Scientist: What surface of the bacterial ribosome association toxin RatA does this minibinder cover? Here are the sequences.

Target: MRFVKESVIEASAETVFGFHESPDAFERLQPPWQETQIVQPPTSLEVGTRVILKAKLGPLWQTIVAEHVAYEPGRMFADRMVKGPFPKWFHKHIVTPQGPDKCILTDDIEYELPLGALGRFFGGWFARASLERLFEFRHRVTREACEARGKGESGERRASTN

Starting binder: MTLEELQELFERFVEKYLPKLMEDGNENFEEVFKEMEEEFEKIVELYEEAEEEEDEEEKEEVEKLYNDLKVFFWMLQIFFGEDFKED

Co-folded model of the target and the binder:
Amino acid sequence: MRFVKESVIEASAETVFGFHESPDAFERLQPPWQETQIVQPPTSLEVGTRVILKAKLGPLWQTIVAEHVAYEPGRMFADRMVKGPFPKWFHKHIVTPQGPDKCILTDDIEYELPLGALGRFFGGWFARASLERLFEFRHRVTREACEARGKGESGERRASTN
Amino acid sequence: MTLEELQELFERFVEKYLPKLMEDGNENFEEVFKEMEEEFEKIVELYEEAEEEEDEEEKEEVEKLYNDLKVFFWMLQIFFGEDFKED
Repeated sequence: MRFVKESVIEASAETVFGFHESPDAFERLQPPWQETQIVQPPTSLEVGTRVILKAKLGPLWQTIVAEHVAYEPGRMFADRMVKGPFPKWFHKHIVTPQGPDKCILTDDIEYELPLGALGRFFGGWFARASLERLFEFRHRVTREACEARGKGESGERRASTN
Repeated sequence: MTLEELQELFERFVEKYLPKLMEDGNENFEEVFKEMEEEFEKIVELYEEAEEEEDEEEKEEVEKLYNDLKVFFWMLQIFFGEDFKED
């Protein structure tokens, strides 16, 4: 199965990619609807970096381990789920320049749902709808972080400084 | 309780609650979700109390079943979570 979410961000590709490189980005991108404990945040986006978290999924706790497996500075990084409830989860994070002040943020996920009698209830549409909502949140957080400098300062410096 | 009986209980559990959430649970998601968590815990408790020894194949199948439920709970929390509805 494959899910793709794209958003136009009114900030340079360098700014948006730089956000993902920041020490606190991973925590800021964690959804508030689930209890999550970050055991090991990403120390970089480079290949071999591991991220470890514990998530509460209903009444169940799950340790999730992700590992970075591809890195193109300023453009893309990718990770896969080494430990978690999905049999397959491969996530590409792509930033595509659209001139000096704009870019496209793309999240591209290749995944498999768990196999079993209950897996039939997760149908491709429900999984896709859930991922759509998750990445709506993550893209909103990214947009607010990257576009906020123009709005968060006194006046409209960002709009004039391009 | 056998693994097959556990699986049947979880199948009925999903069949019971998914329609409720799709029709009525949007307005009462938190209440329905707490009810689901309580019923889930009762099912697991019954299974664990009945089973003291498991071979490696049974352990693997139970893990797969729990992974299905973890993903199910994850999807529900994302799809019906109130933080999504604010936007």

Colleague: It covers a largely hydrophobic patch of helices, strands and loops that also holds several arginines. The binder's third helix lies across it, with the first and second adding contacts. All structures and binding outcomes here are computed predictions, not measurements.

Scientist: Each round makes a substitution in the parent sequence, the best design so far. What does I78N do?

Colleague: It comes out ahead in the prediction and is carried forward. In the third helix, isoleucine rests against target W33, S130, R133 and L134. Asparagine stays against S130 and hydrogen-bonds to W33, so a compact polar group seems to suit this partly polar spot.

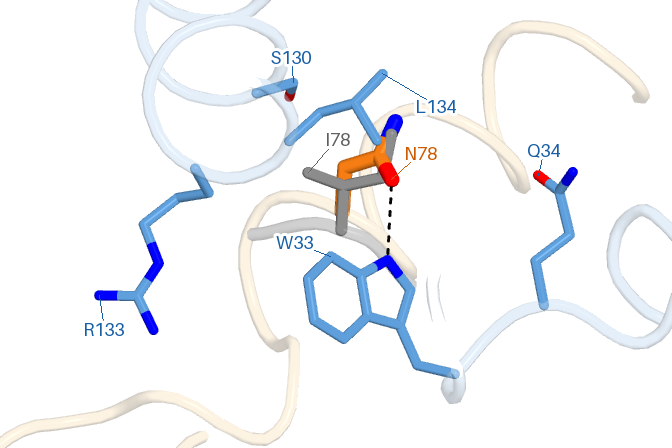
I78N, with the old side chain gray, the new one orange, and target W33, Q34, S130, R133 and L134 blue. Each close-up shows one of several predicted models, with close polar atoms joined by dashes; the text counts only contacts that most of the models share.

Scientist: And D83E, in the binder's tail loop?

Colleague: Predicted binding is about the same, so the parent sequence stays. Aspartate forms a salt bridge with target R140, while the longer glutamate finds no lasting partner. That bridge appears dispensable.

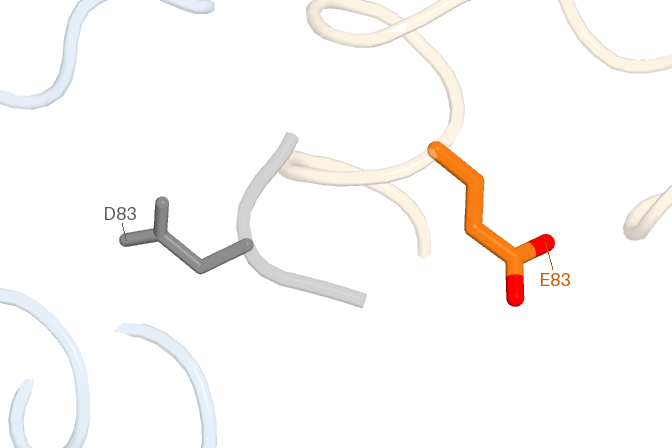
D83E, with the old binder overlaid on the new pose and no target residue close enough to draw.

Scientist: What about E37P, in the second helix?

Colleague: It comes out level in the prediction and is not kept. Glutamate touches target G58 and P59, and proline loses both. New contacts elsewhere, including binder L21 with target F126, may compensate.

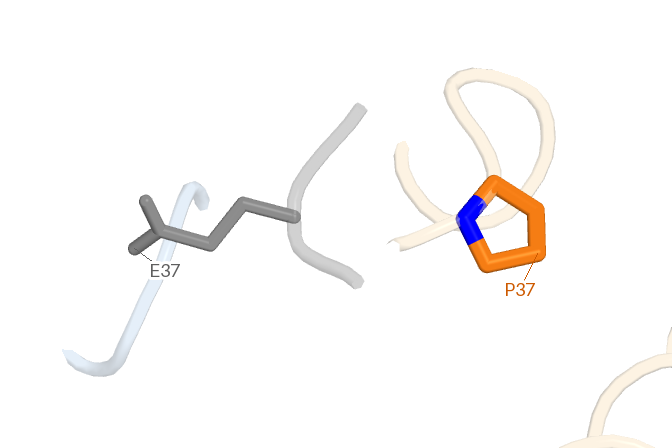
E37P, with the old binder overlaid on the new pose and no target residue within drawing range.

Scientist: How does N78M compare?

Colleague: It is predicted to bind about as well, so asparagine remains. Methionine gives up the hydrogen bond to target W33 and lies against P31, Q34, S130 and L134. Broader packing can apparently stand in for that bond.

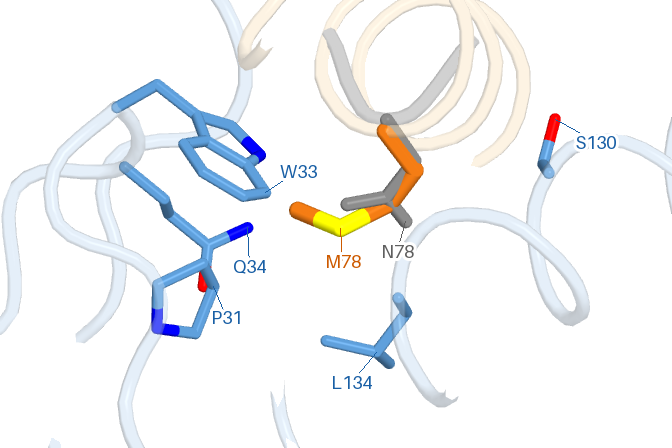
N78M beside target P31, W33, Q34, S130 and L134.

Scientist: What happens with Y66D, in the third helix?

Colleague: It comes out behind in the prediction. Both side chains only graze target L60, so direct contacts explain little. Aspartate is a poor helix former and might unsettle this segment.

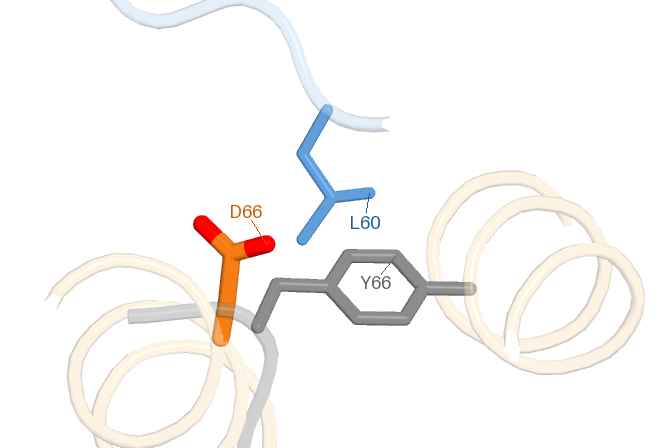
Y66D near target L60.

Scientist: And N78Y?

Colleague: That is predicted to bind far worse. Asparagine has a defined place against target W33 and S130, but the tyrosine variant yields no reliable bound arrangement. Since flexible methionine is tolerated, the rigid, bulky ring may be what fails to fit.

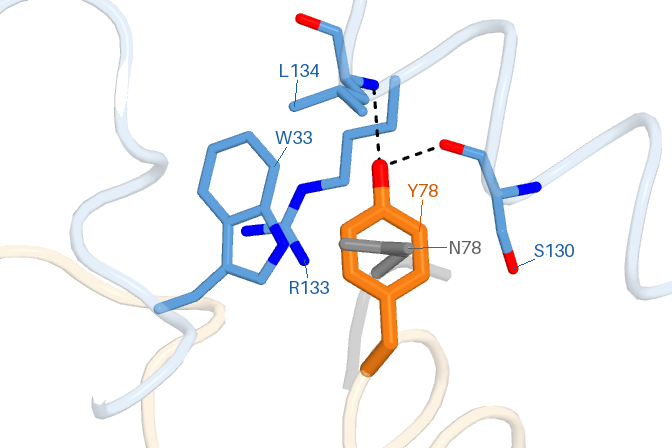
N78Y with target W33, S130, R133 and L134.

Scientist: What does W74F do, midway along that helix's interface?

Colleague: It is predicted to bind better and joins I78N in the parent sequence. Phenylalanine retains tryptophan's contacts with target L57, F86, W89 and L131 and adds Q34. The smaller ring may settle more easily into this hydrophobic pocket. Nearby, binder L69 gains target P59, and binder V71 gains target F122.

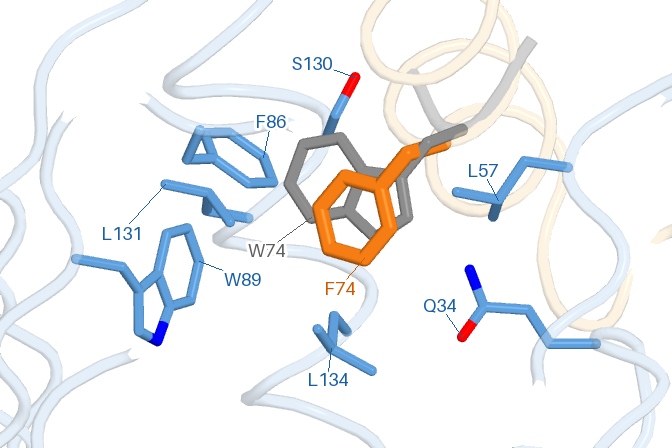
W74F among target Q34, L57, F86, W89 and L131.

Scientist: And next door, M75N?

Colleague: This one falls behind in the prediction. Methionine nestles against target F86, F126, A127 and S130, with a backbone hydrogen bond to S130. Asparagine also bonds to S130 but loses F86 and A127, which suggests that nonpolar reach matters here.

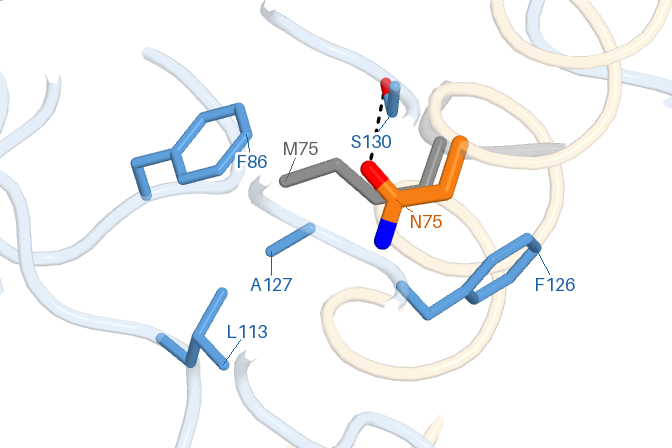
M75N with target F86, L113, F126, A127 and S130.

Scientist: How about E11M, in the first helix?

Colleague: It is predicted to bind worse. Glutamate touches target A117 and pairs with R120, whereas methionine lies against L118 and F121. Binder E15 loses its own salt bridge to R120 too, and the added packing probably cannot repay the lost charge pairing.

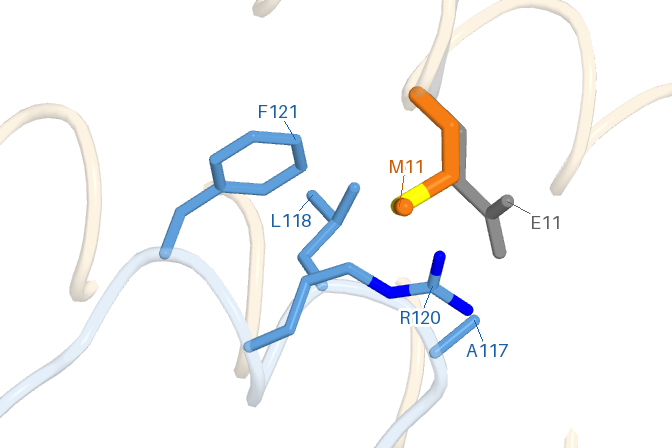
E11M beside target A117, L118, R120 and F121.

Scientist: What of L21F, in the same helix?

Colleague: In the prediction, it comes out behind. Neither residue holds a steady contact with the target. Contacts elsewhere are both gained and lost, leaving the cause unclear.

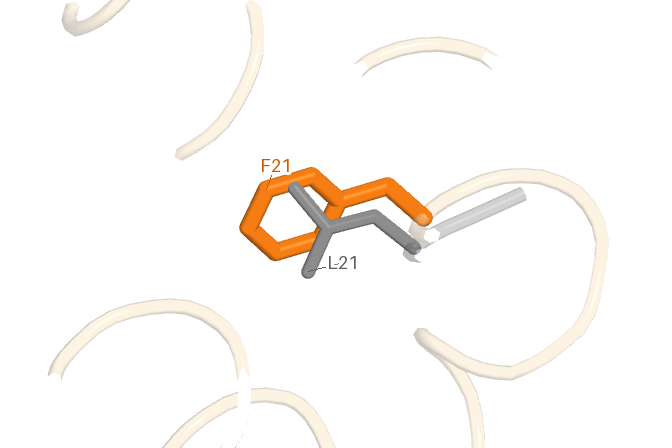
L21F, with no target residue near enough to show.

Scientist: Back in the third helix, what does K70L do?

Colleague: It comes out far behind in the prediction. Lysine runs along target L57, L60, Q62 and P85 and hydrogen-bonds to Q62. Leucine loses that bond and the L60 contact. The site seems to suit a long carbon chain with a polar tip.

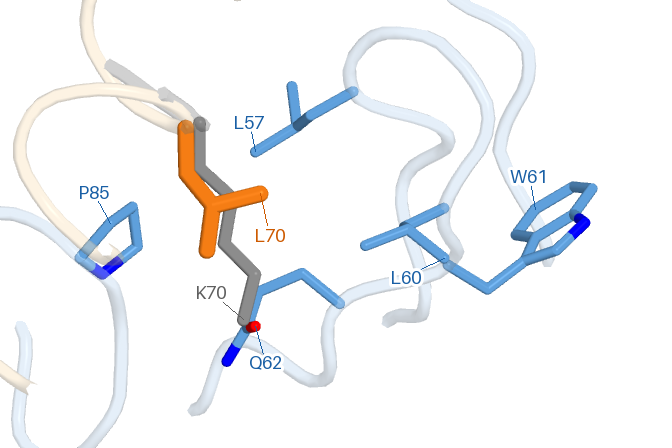
K70L with target L57, L60, W61, Q62 and P85.

Scientist: And M75S?

Colleague: Serine is predicted to bind worse. It preserves the backbone bond to target S130 and the contact with F126, but no longer reaches F86 or A127. Asparagine loses those same partners, which strengthens the case for a long hydrophobic side chain.

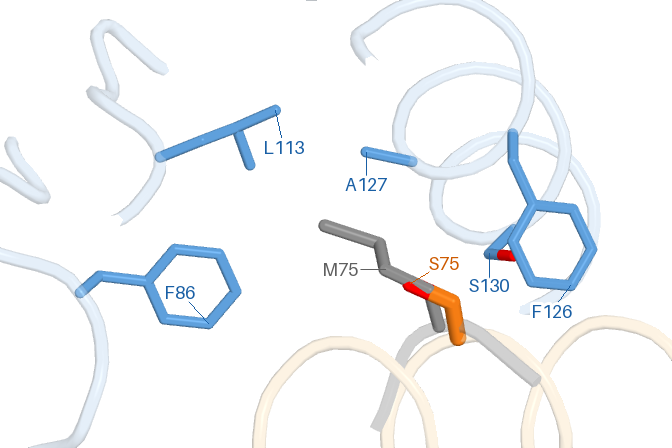
M75S among target F86, L113, F126, A127 and S130.

Scientist: What about F79V, one turn farther along?

Colleague: The parent sequence stays ahead in the prediction. Phenylalanine meets target W125, F126 and A129. Valine trades W125 for S130 and keeps the backbone bond to R133. Losing the contact between aromatic rings is a plausible cost.

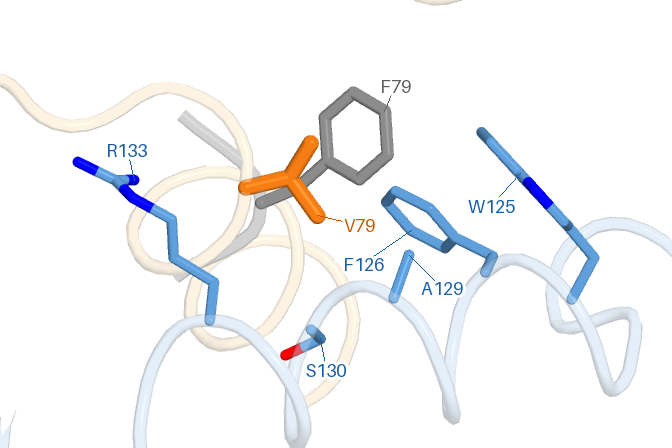
F79V beside target W125, F126, A129, S130 and R133.

Scientist: How does Y17I fare, in the first helix?

Colleague: It is predicted to bind far worse. Neither side chain steadily engages the target, so direct contacts do not explain it. Binder F40, L69 and F72 each lose a target contact, hinting that tyrosine helps position the helices.

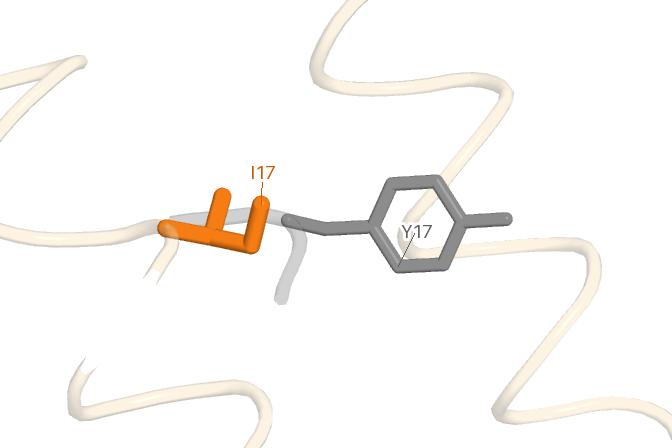
Y17I, with no target residue close enough to appear.

Scientist: And D68M, in the third helix?

Colleague: The prediction puts it far behind. Aspartate hydrogen-bonds to the backbone of target G116, A117 and L118, while methionine only rests against P114. A carboxylate can accept bonds from successive backbone NH groups, so the substitution probably removes an anchor on this loop.

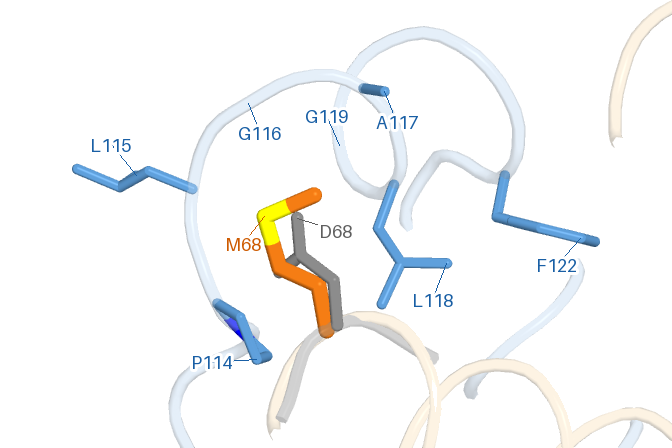
D68M at the target stretch from P114 to G119, with F122 alongside.

Scientist: Which design is best overall?

Colleague: I78N+W74F, which is predicted to bind far better than the starting design, with a confidently modelled interface.

Its sequence: MTLEELQELFERFVEKYLPKLMEDGNENFEEVFKEMEEEFEKIVELYEEAEEEEDEEEKEEVEKLYNDLKVFFFMLQNFFGEDFKED

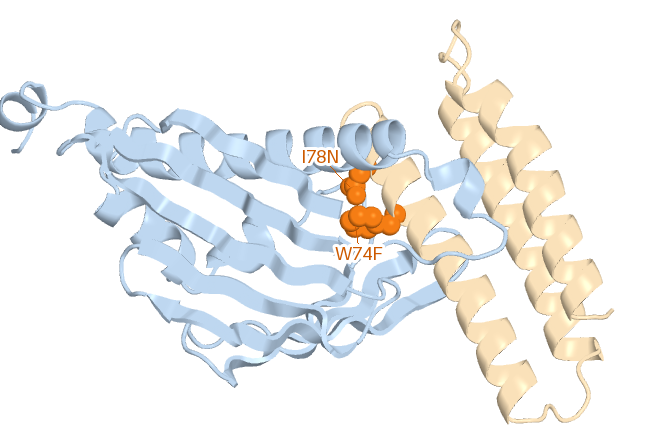
The final complex, with the target pale blue, the binder pale orange and the side chains of I78N+W74F as orange spheres.

Scientist: So what does this target want from a binder?

Colleague: The predictions favor a third helix with a hydrophobic center flanked by polar anchors. Binder F74 fits among target L57, F86, W89 and L131, apparently better than tryptophan does. Binder M75 supplies the reach to target F86 and A127, and binder F79 offers a ring to target W125 and F126.

For the anchors, they favor aspartate at binder position 68 against the target's loop backbone, lysine at 70 for target Q62, and glutamate at 11, on the first helix, for target R120. Position 78 does about equally well with asparagine or methionine, less well with isoleucine, and far worse with tyrosine. Positions 37 and 83 tolerate the substitutions tried.

They argue against replacing the charged anchors with hydrophobic residues, or shrinking 75 and 79. They also favor keeping binder Y17, L21 and Y66, since a residue with little or no target contact is not necessarily free to change.